Side-chain edits to an antibody Fv against a cyanobacterial ANTAR domain-containing protein

A largely helical protein surface that mixes nonpolar side chains with polar ones poses a double problem: a binder has to cover the greasy patches while replacing the hydrogen bonds that polar groups lose when water is displaced. The site here, on an ANTAR domain-containing protein from Cyanobacteriota, was of that kind, with leucines, methionines and alanines lying among glutamines, serines and tyrosines.

Target sequence: MIPIREIAQQALTTGRLTVEAEKLIGQLLLSASYSLEDLNAYMSLQLAAMAGRVKQESLELAQANYS

Starting Fv: VH: QVQLVQSGAEVKKPGASVKVSCKASGYTFTSPYMNWMRQAPGQGLEWMGWINTNNGEATYADKFQGRVTFTLDTSISTAYMELSRLRSDDTAVYYCARYVLGRLGEGIPLLIWGQGTLVTVSS VL: DVVMTQSPLSLPVTLGQPASISCRSSQSLLEDNLDTQLHWYLQKPGQSPQLLIYLVSVRASGVPDRFSGSGSGTDFTLKISRVEAEDVGVYYCMQSQKGPITFGQGTKLEIK

Folding the sequences together gives this model.
């Protein structure tokens, strides 16, 4: 089972968050079992996404489907 | 919008126990960890520990280990903090607090606080 | 545990003048490839703490730009460029980098 912090760090490293990774993070945020380290990594991922340092595939696909 | 609503003020004698409730409402993405803090009059904030509201696992700060118990009633979305063998220096406002996570890309997780519960311990 | 030390503990300020609050951690809060979990809260009298600055330097929603945060490692600073009457209260730094979460002692800001 890949923890939230690993998914977040992978996205921070690559600069991209795939649709699959985004869905998995959403499921894990609802799960019984994540740590302070997981929350901290998610907080960094949130800031990076808001700043555009990480590109969300889901938003890119939504924009493409609009046109 | 997430709100944390705590039980009312309590007055206790030394040696007694107190149980403070914290009811969550607003049903958005939130961290499963409910934090408990306290603040003695004129003093700073002190973290007491947290409980994972999904599985009931609790972590207690060393200072409170053995005197504090965190419990849950998930049927009513309520967390509890019970502090035993009360002393006069346990007089404080007790807070629950929880991160609201938000949707990715739309907001930073924020620590949302309950309104606080004054517990007074006096002989 | 990470001890957070604030200075000063009491800060009387003339209205319209700047204010600066220091916060030091007993351990470095640097983390490779992640932001530093150092946050600032304002507690107004009779209220719960309110978030001002998160991740060292990012203003929370609705916080005026006269508030700014800076720092790295063990040394962090909150600045208010021009103090207004509504800024009165107790300011806390808080680290959530390492468990347990710990707070500074608080800095009481008052208008003199």

All structures and outcomes were computed rather than measured, with each edit's effect inferred from a predicted interface. Binder residues carry H: or L: for the heavy or light chain and are numbered sequentially along each chain, while target residues have no prefix. Each variant was compared with the parent, meaning the best design at that point.

In the starting model, CDR-H1 and CDR-H2 met the target between L30 and L36. CDR-H3 lay along the helix bearing Y42 and Q46, and the light chain touched that helix at N40, A41, S44 and L47.

Following L:K98→W, the binder was predicted to bind the target about as strongly as before. This CDR-L3 lysine only grazed L36, and the tryptophan did no more. A large aromatic ring apparently offered little at a position so marginal to the interface, and the parent was kept.

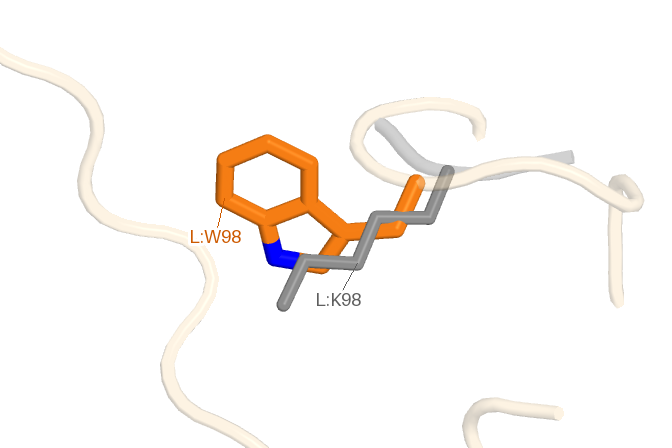
Close-up of L:K98→W, with the old side chain gray and the new one orange; target residues, blue in other close-ups, are too distant to be drawn. Throughout, dashed lines are the polar contacts of just the one model drawn; the description keeps to bonds found in a majority of the models.

The H:E106→P variant was expected to leave the binder less able to bind the target. The CDR-H3 glutamate had made only glancing contact with Q46 and M50, yet with proline the complex could not be modelled reliably. Proline restricts the backbone and lacks an amide hydrogen, so it may have disturbed the flanking glycines, whose backbones hydrogen-bonded to Q46. The edit was dropped.

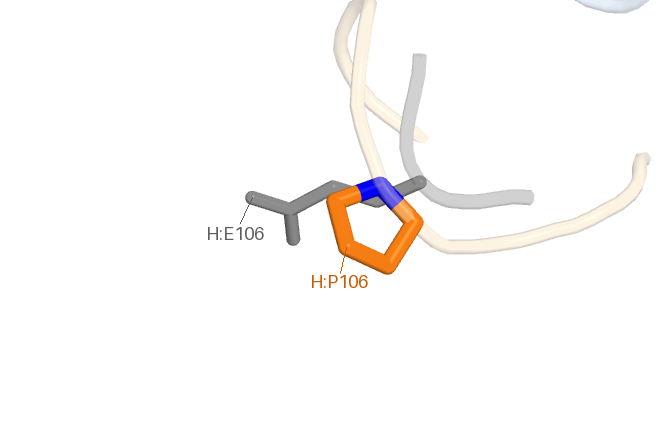
Close-up of H:E106→P, with no target residue near enough to be drawn.

Together, H:P109→L and L:D35→V weakened predicted binding. In the parent, the CDR-H3 proline rested against Y42, M43 and Q46, while the CDR-L1 aspartate hydrogen-bonded to S44 through both backbone and side chain. Valine cannot make that side-chain bond, and leucine would relax the constraint of the proline ring. The variant had no dependable placement on the target, and either edit could have been responsible. Neither was kept.

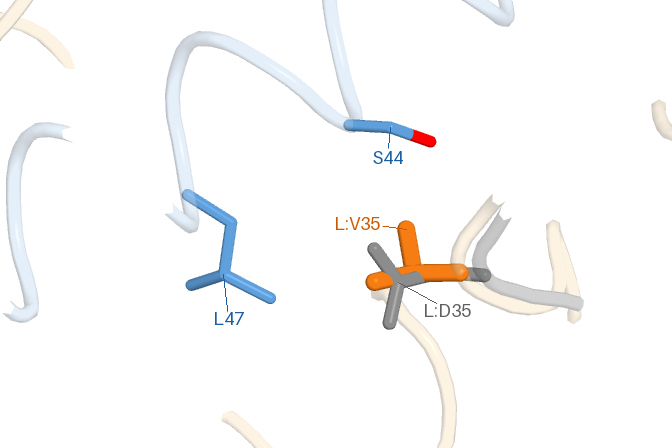
Close-up of L:D35→V with target S44 and L47.

Following H:L104→T and H:G105→E, the binder was predicted to bind more weakly. The CDR-H3 leucine had nestled among L17, E22, Y42, L45, Q46, A49 and Q56, and the glycine backbone had bonded to Q46. Threonine would fill less of that space, and glutamate would add bulk and charge beside it. These remained inferences, since the variant's binding geometry was uncertain and the edits came together. The parent stood.

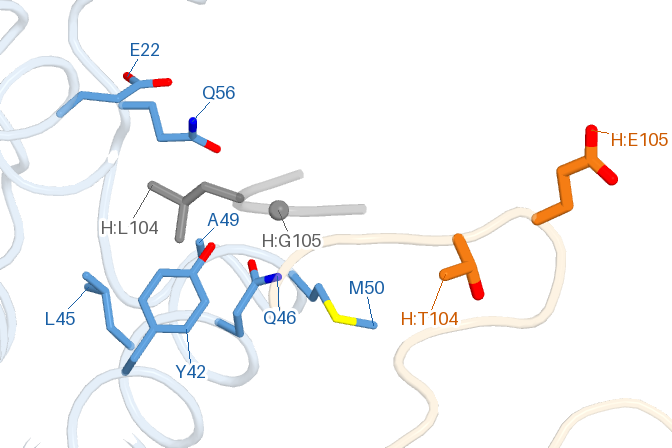
H:L104→T and H:G105→E laid onto the parent's pose, with target E22, Y42, L45, Q46, A49, M50 and Q56.

The L:V58→N variant was computed to be better able to bind the target. This CDR-L2 position lay against L47 both before and after, so the contacts did not explain the gain. An amide might suit a partly exposed position better than a nonpolar branch does. The variant became the parent.

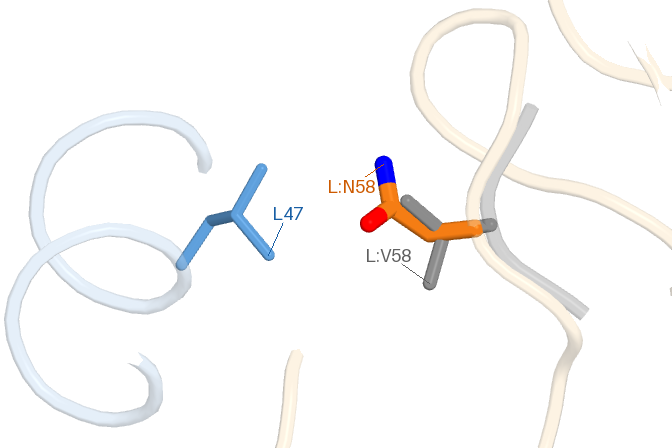
Close-up of L:V58→N beside target L47.

L:L34→F improved predicted binding. Where the CDR-L1 leucine had touched only A41, phenylalanine also reached S44 and the N-terminal helix at R5, A8, Q9 and L12. Neighbouring L:N33 gained contact with Q9, although H:P109 lost its contact with Q46. The broad, flat ring probably helped by bridging the two helices and covering nonpolar surface that leucine had not reached. The edit was carried forward.

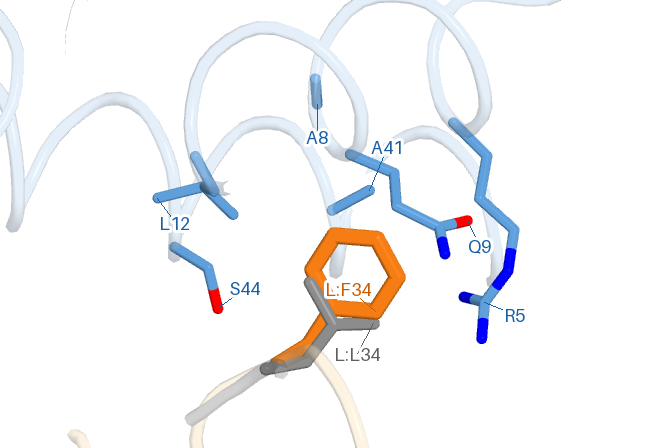
Close-up of L:L34→F with target R5, A8, Q9, L12, A41 and S44.

Following H:I108→W and L:D35→P, the binder was expected to bind far more weakly. The CDR-H3 isoleucine had sat against M43 and Q46, and the aspartate had held S44, but no trustworthy arrangement emerged for the variant. Tryptophan may have crowded the helix, while proline removed both the carboxylate and the backbone amide hydrogen at L:35. This pair was discarded, as the one containing L:D35→V had been, though neither isolated the aspartate's contribution.

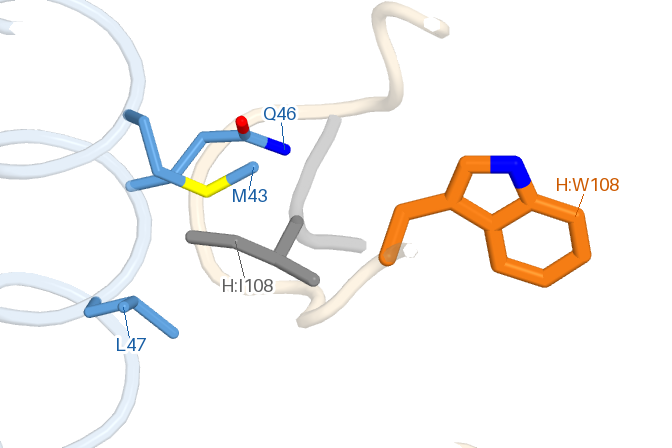
Close-up of H:I108→W with target M43, Q46 and L47.

The variant combining H:N54→M and H:G102→N was predicted to be better able to bind. In CDR-H2, methionine leaned on A32 just as asparagine had in the parent. In CDR-H3, the new asparagine kept the backbone hydrogen bond to Y42 and added one to Q46, while H:L104 lost its packing against Y42. Replacing a flexible glycine may have steadied the loop in a bonding conformation, but the credit could not be divided. Both edits entered the parent.

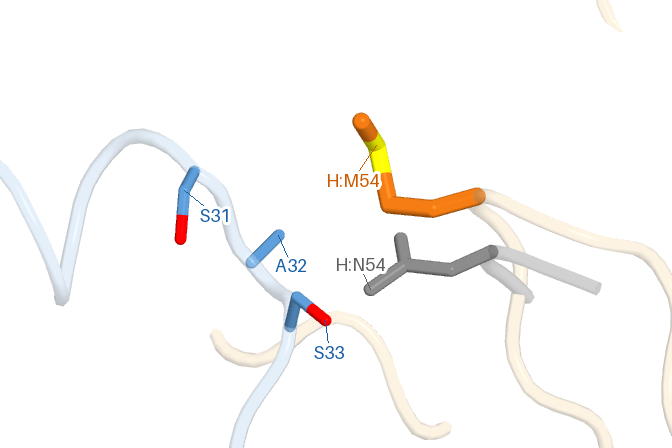
Close-up of H:N54→M with target S31, A32 and S33.

H:R103→G had essentially no effect on modelled binding. The arginine had hydrogen-bonded to Q46 through its backbone, and glycine did the same. The long, charged side chain therefore seemed dispensable at this CDR-H3 position. With nothing gained, the parent retained arginine.

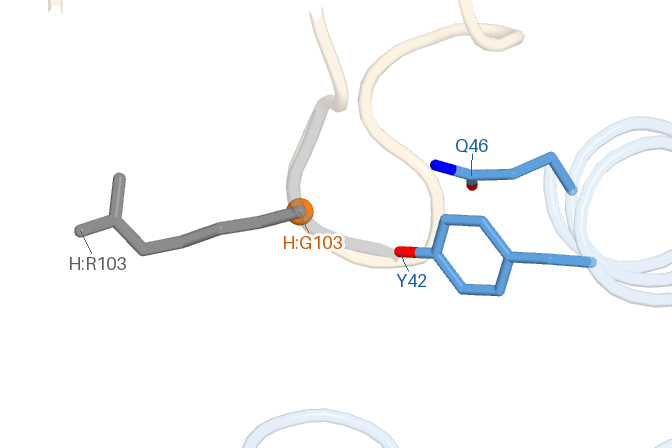
Close-up of H:R103→G with target Y42 and Q46.

Following L:F34→Y, the binder was predicted to bind more weakly. Tyrosine kept L12, A41 and S44 and formed a hydrogen bond to the backbone of R5, but it gave up the packing against R5, A8 and Q9. Accommodating the hydroxyl may have shifted the ring off that helix, and a new hydrogen bond need not repay the cost of stripping water from a polar group. Phenylalanine stayed.

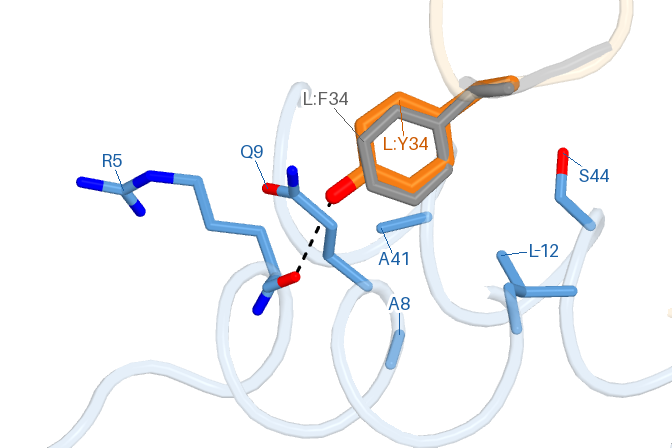
Close-up of L:F34→Y with target R5, A8, Q9, L12, A41 and S44.

The H:G105→L variant was computed to be less able to bind. Leucine reached A49, M50 and Q56, but the glycine's backbone hydrogen bond to Q46 disappeared. Nearby, H:L104 exchanged L17 for Y42, and H:P109 regained Q46. Making room for a side chain seemed to have rearranged the loop at a cost that the added packing did not cover, and the edit was set aside.

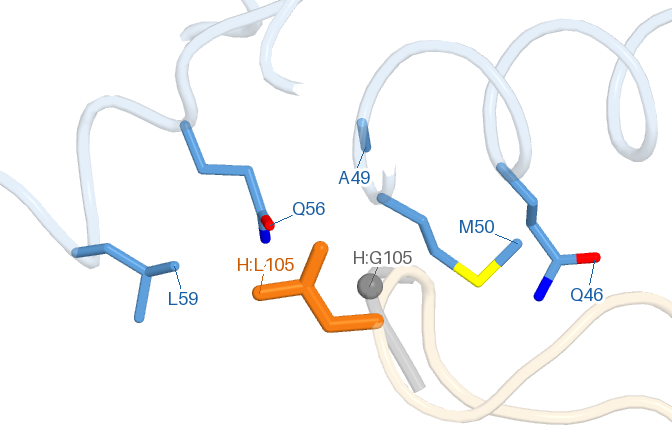
Close-up of H:G105→L with target Q46, A49, M50, Q56 and L59.

H:L101→I left predicted binding about where it was. Isoleucine preserved this CDR-H3 position's contact with L29 and added Y42. H:L104 also regained its packing against Y42, whereas H:F29 lost target L29. The isomers appeared to redistribute nonpolar contact without net benefit, so leucine remained.

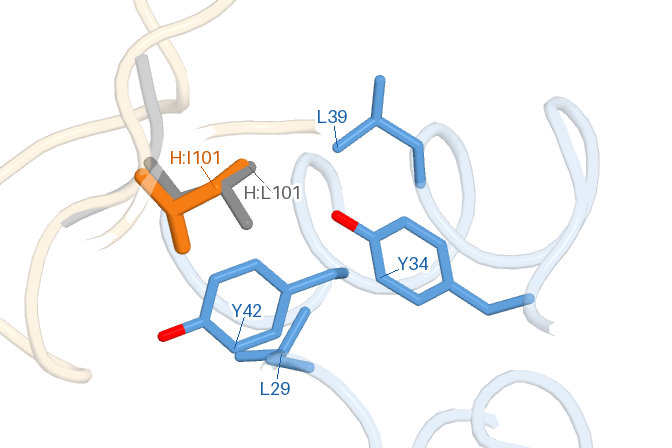
Close-up of H:L101→I with target L29, Y34, L39 and Y42.

Following H:P32→V and H:G105→V, the binder was expected to bind far more weakly. The CDR-H1 valine kept proline's packing against Y34 and added a backbone hydrogen bond to it. The CDR-H3 valine touched A49 but forfeited the bond to Q46. H:L104 lost A49 and its backbone bond to Y42, despite now packing against that tyrosine, and H:P109 traded L39 for Q46. Given the leucine result at H:105, losing glycine was the likelier cause, though this pair could not establish it. Neither edit was retained.

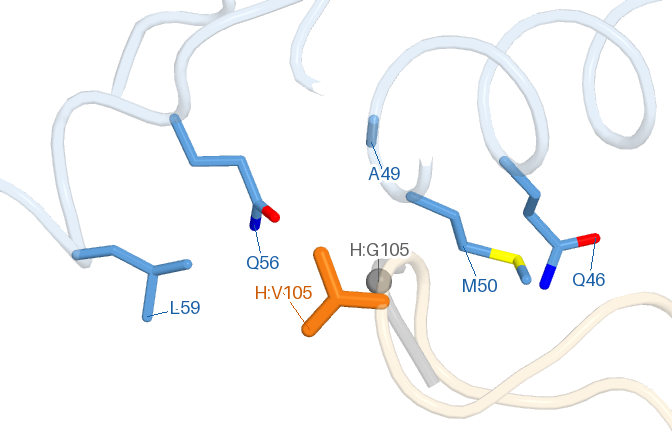
Close-up of H:G105→V with target Q46, A49, M50, Q56 and L59.

The variant with H:P32→I and L:G99→L was predicted to be better able to bind. Isoleucine lay against A32 as well as Y34 and made a backbone hydrogen bond to Y34, plausibly because replacing proline restored an amide hydrogen. In CDR-L3, leucine settled against L36, which glycine had scarcely reached. Elsewhere, H:Y33 gained packing against Y34, H:P109 exchanged L39 and Y42 for Q46, and L:Q37 lost its bond to the N40 backbone. Both edits added nonpolar contact, either could have helped, and both were carried forward.

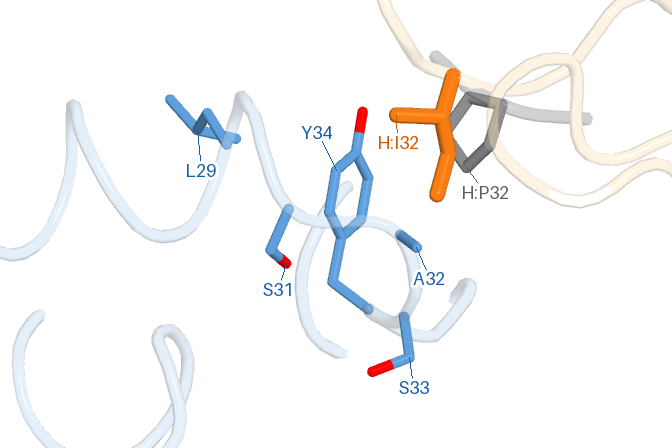
Close-up of H:P32→I with target L29, S31, A32, S33 and Y34.

H:N52→R with L:F34→D greatly weakened modelled binding. The CDR-H2 arginine kept asparagine's bond to the A32 backbone, packed against that residue and bonded to the Y34 backbone. H:S31, H:N55 and H:I108 also gained contacts, but H:I32 lost its hold on Y34 and H:F29 lost target L29. Aspartate at L:34 retained only A41 and S44, abandoning the N-terminal helix. A short, charged group was probably a poor substitute for the ring, although arginine may also have unsettled CDR-H1. The parent was unchanged.

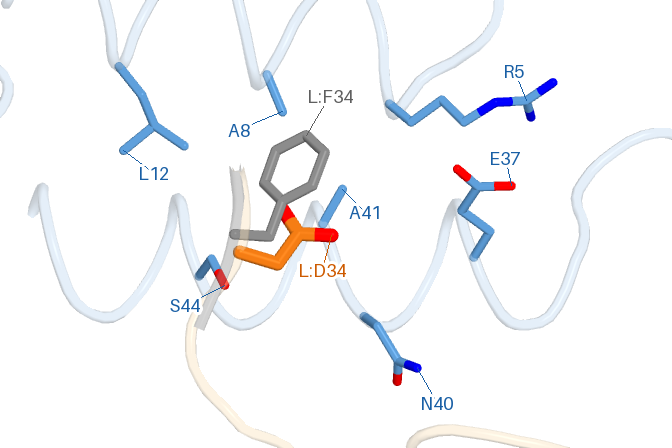
Close-up of L:F34→D with target R5, A8, L12, E37, N40, A41 and S44.

Following H:Y33→T and L:L55→H, the binder was predicted to bind far more weakly. The CDR-H1 tyrosine had packed against Y34 and bonded to its backbone, whereas threonine merely brushed L39. In CDR-L2, histidine kept leucine's contact with L47 but lost M43. H:F29 also came away from L29 and L30, and H:L104 lost its backbone bond to Y42. New contacts from H:M54, H:N55 and H:Y99 evidently did not compensate. Losing the tyrosine's reach, adding polarity near M43, or both could have accounted for the decline, and the pair was rejected.

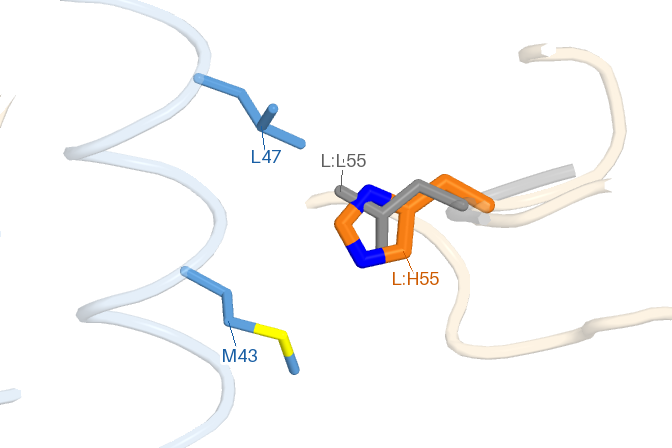
Close-up of L:L55→H with target M43 and L47.

The best design overall carried H:P32→I, H:N54→M, H:G102→N, L:L34→F, L:V58→N and L:G99→L. It was predicted to bind far better than the starting Fv, and its interface was modelled with confidence.

Final Fv: VH: QVQLVQSGAEVKKPGASVKVSCKASGYTFTSIYMNWMRQAPGQGLEWMGWINTMNGEATYADKFQGRVTFTLDTSISTAYMELSRLRSDDTAVYYCARYVLNRLGEGIPLLIWGQGTLVTVSS VL: DVVMTQSPLSLPVTLGQPASISCRSSQSLLEDNFDTQLHWYLQKPGQSPQLLIYLVSNRASGVPDRFSGSGSGTDFTLKISRVEAEDVGVYYCMQSQKLPITFGQGTKLEIK

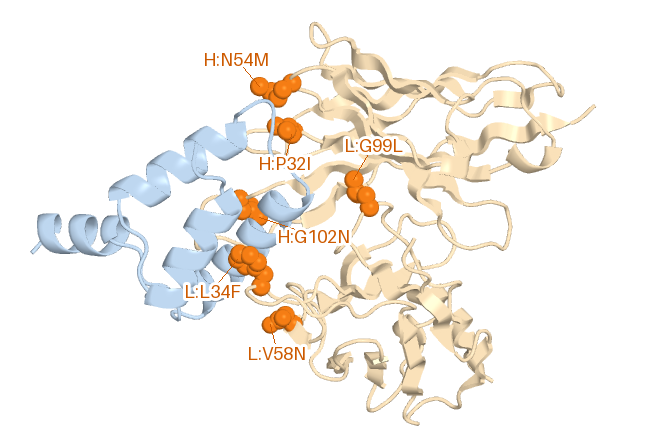
The whole final complex, with the target pale blue, the binder pale orange and side chains that differ from the start as orange spheres.

The predictions favored a binder that laid its CDR-H3 backbone against Y42 and Q46, with hydrogen bonds from H:102 through H:105 and from H:G107. Within that loop, the favored design had leucine at H:104, reaching L17, L45 and A49, and glycine at H:105, while H:I108 and H:P109 covered M43. There was latitude for glycine at H:103 and isoleucine at H:101.

Around that core, single edits supported a nonpolar aromatic ring at L:34 and asparagine over valine at L:58. Paired edits gave less certain support to isoleucine at H:32 and tyrosine at H:33 against Y34, methionine at H:54, asparagine at H:102, aspartate at L:35 for S44, and leucines at L:55 and L:99 for the nonpolar patches at M43, L47 and L36. The predictions argued against proline at H:106, bulk at H:105, and a hydroxyl or negative charge at L:34. Added contact was favored where it covered more nonpolar surface while leaving the backbone hydrogen bonds to Q46 in place.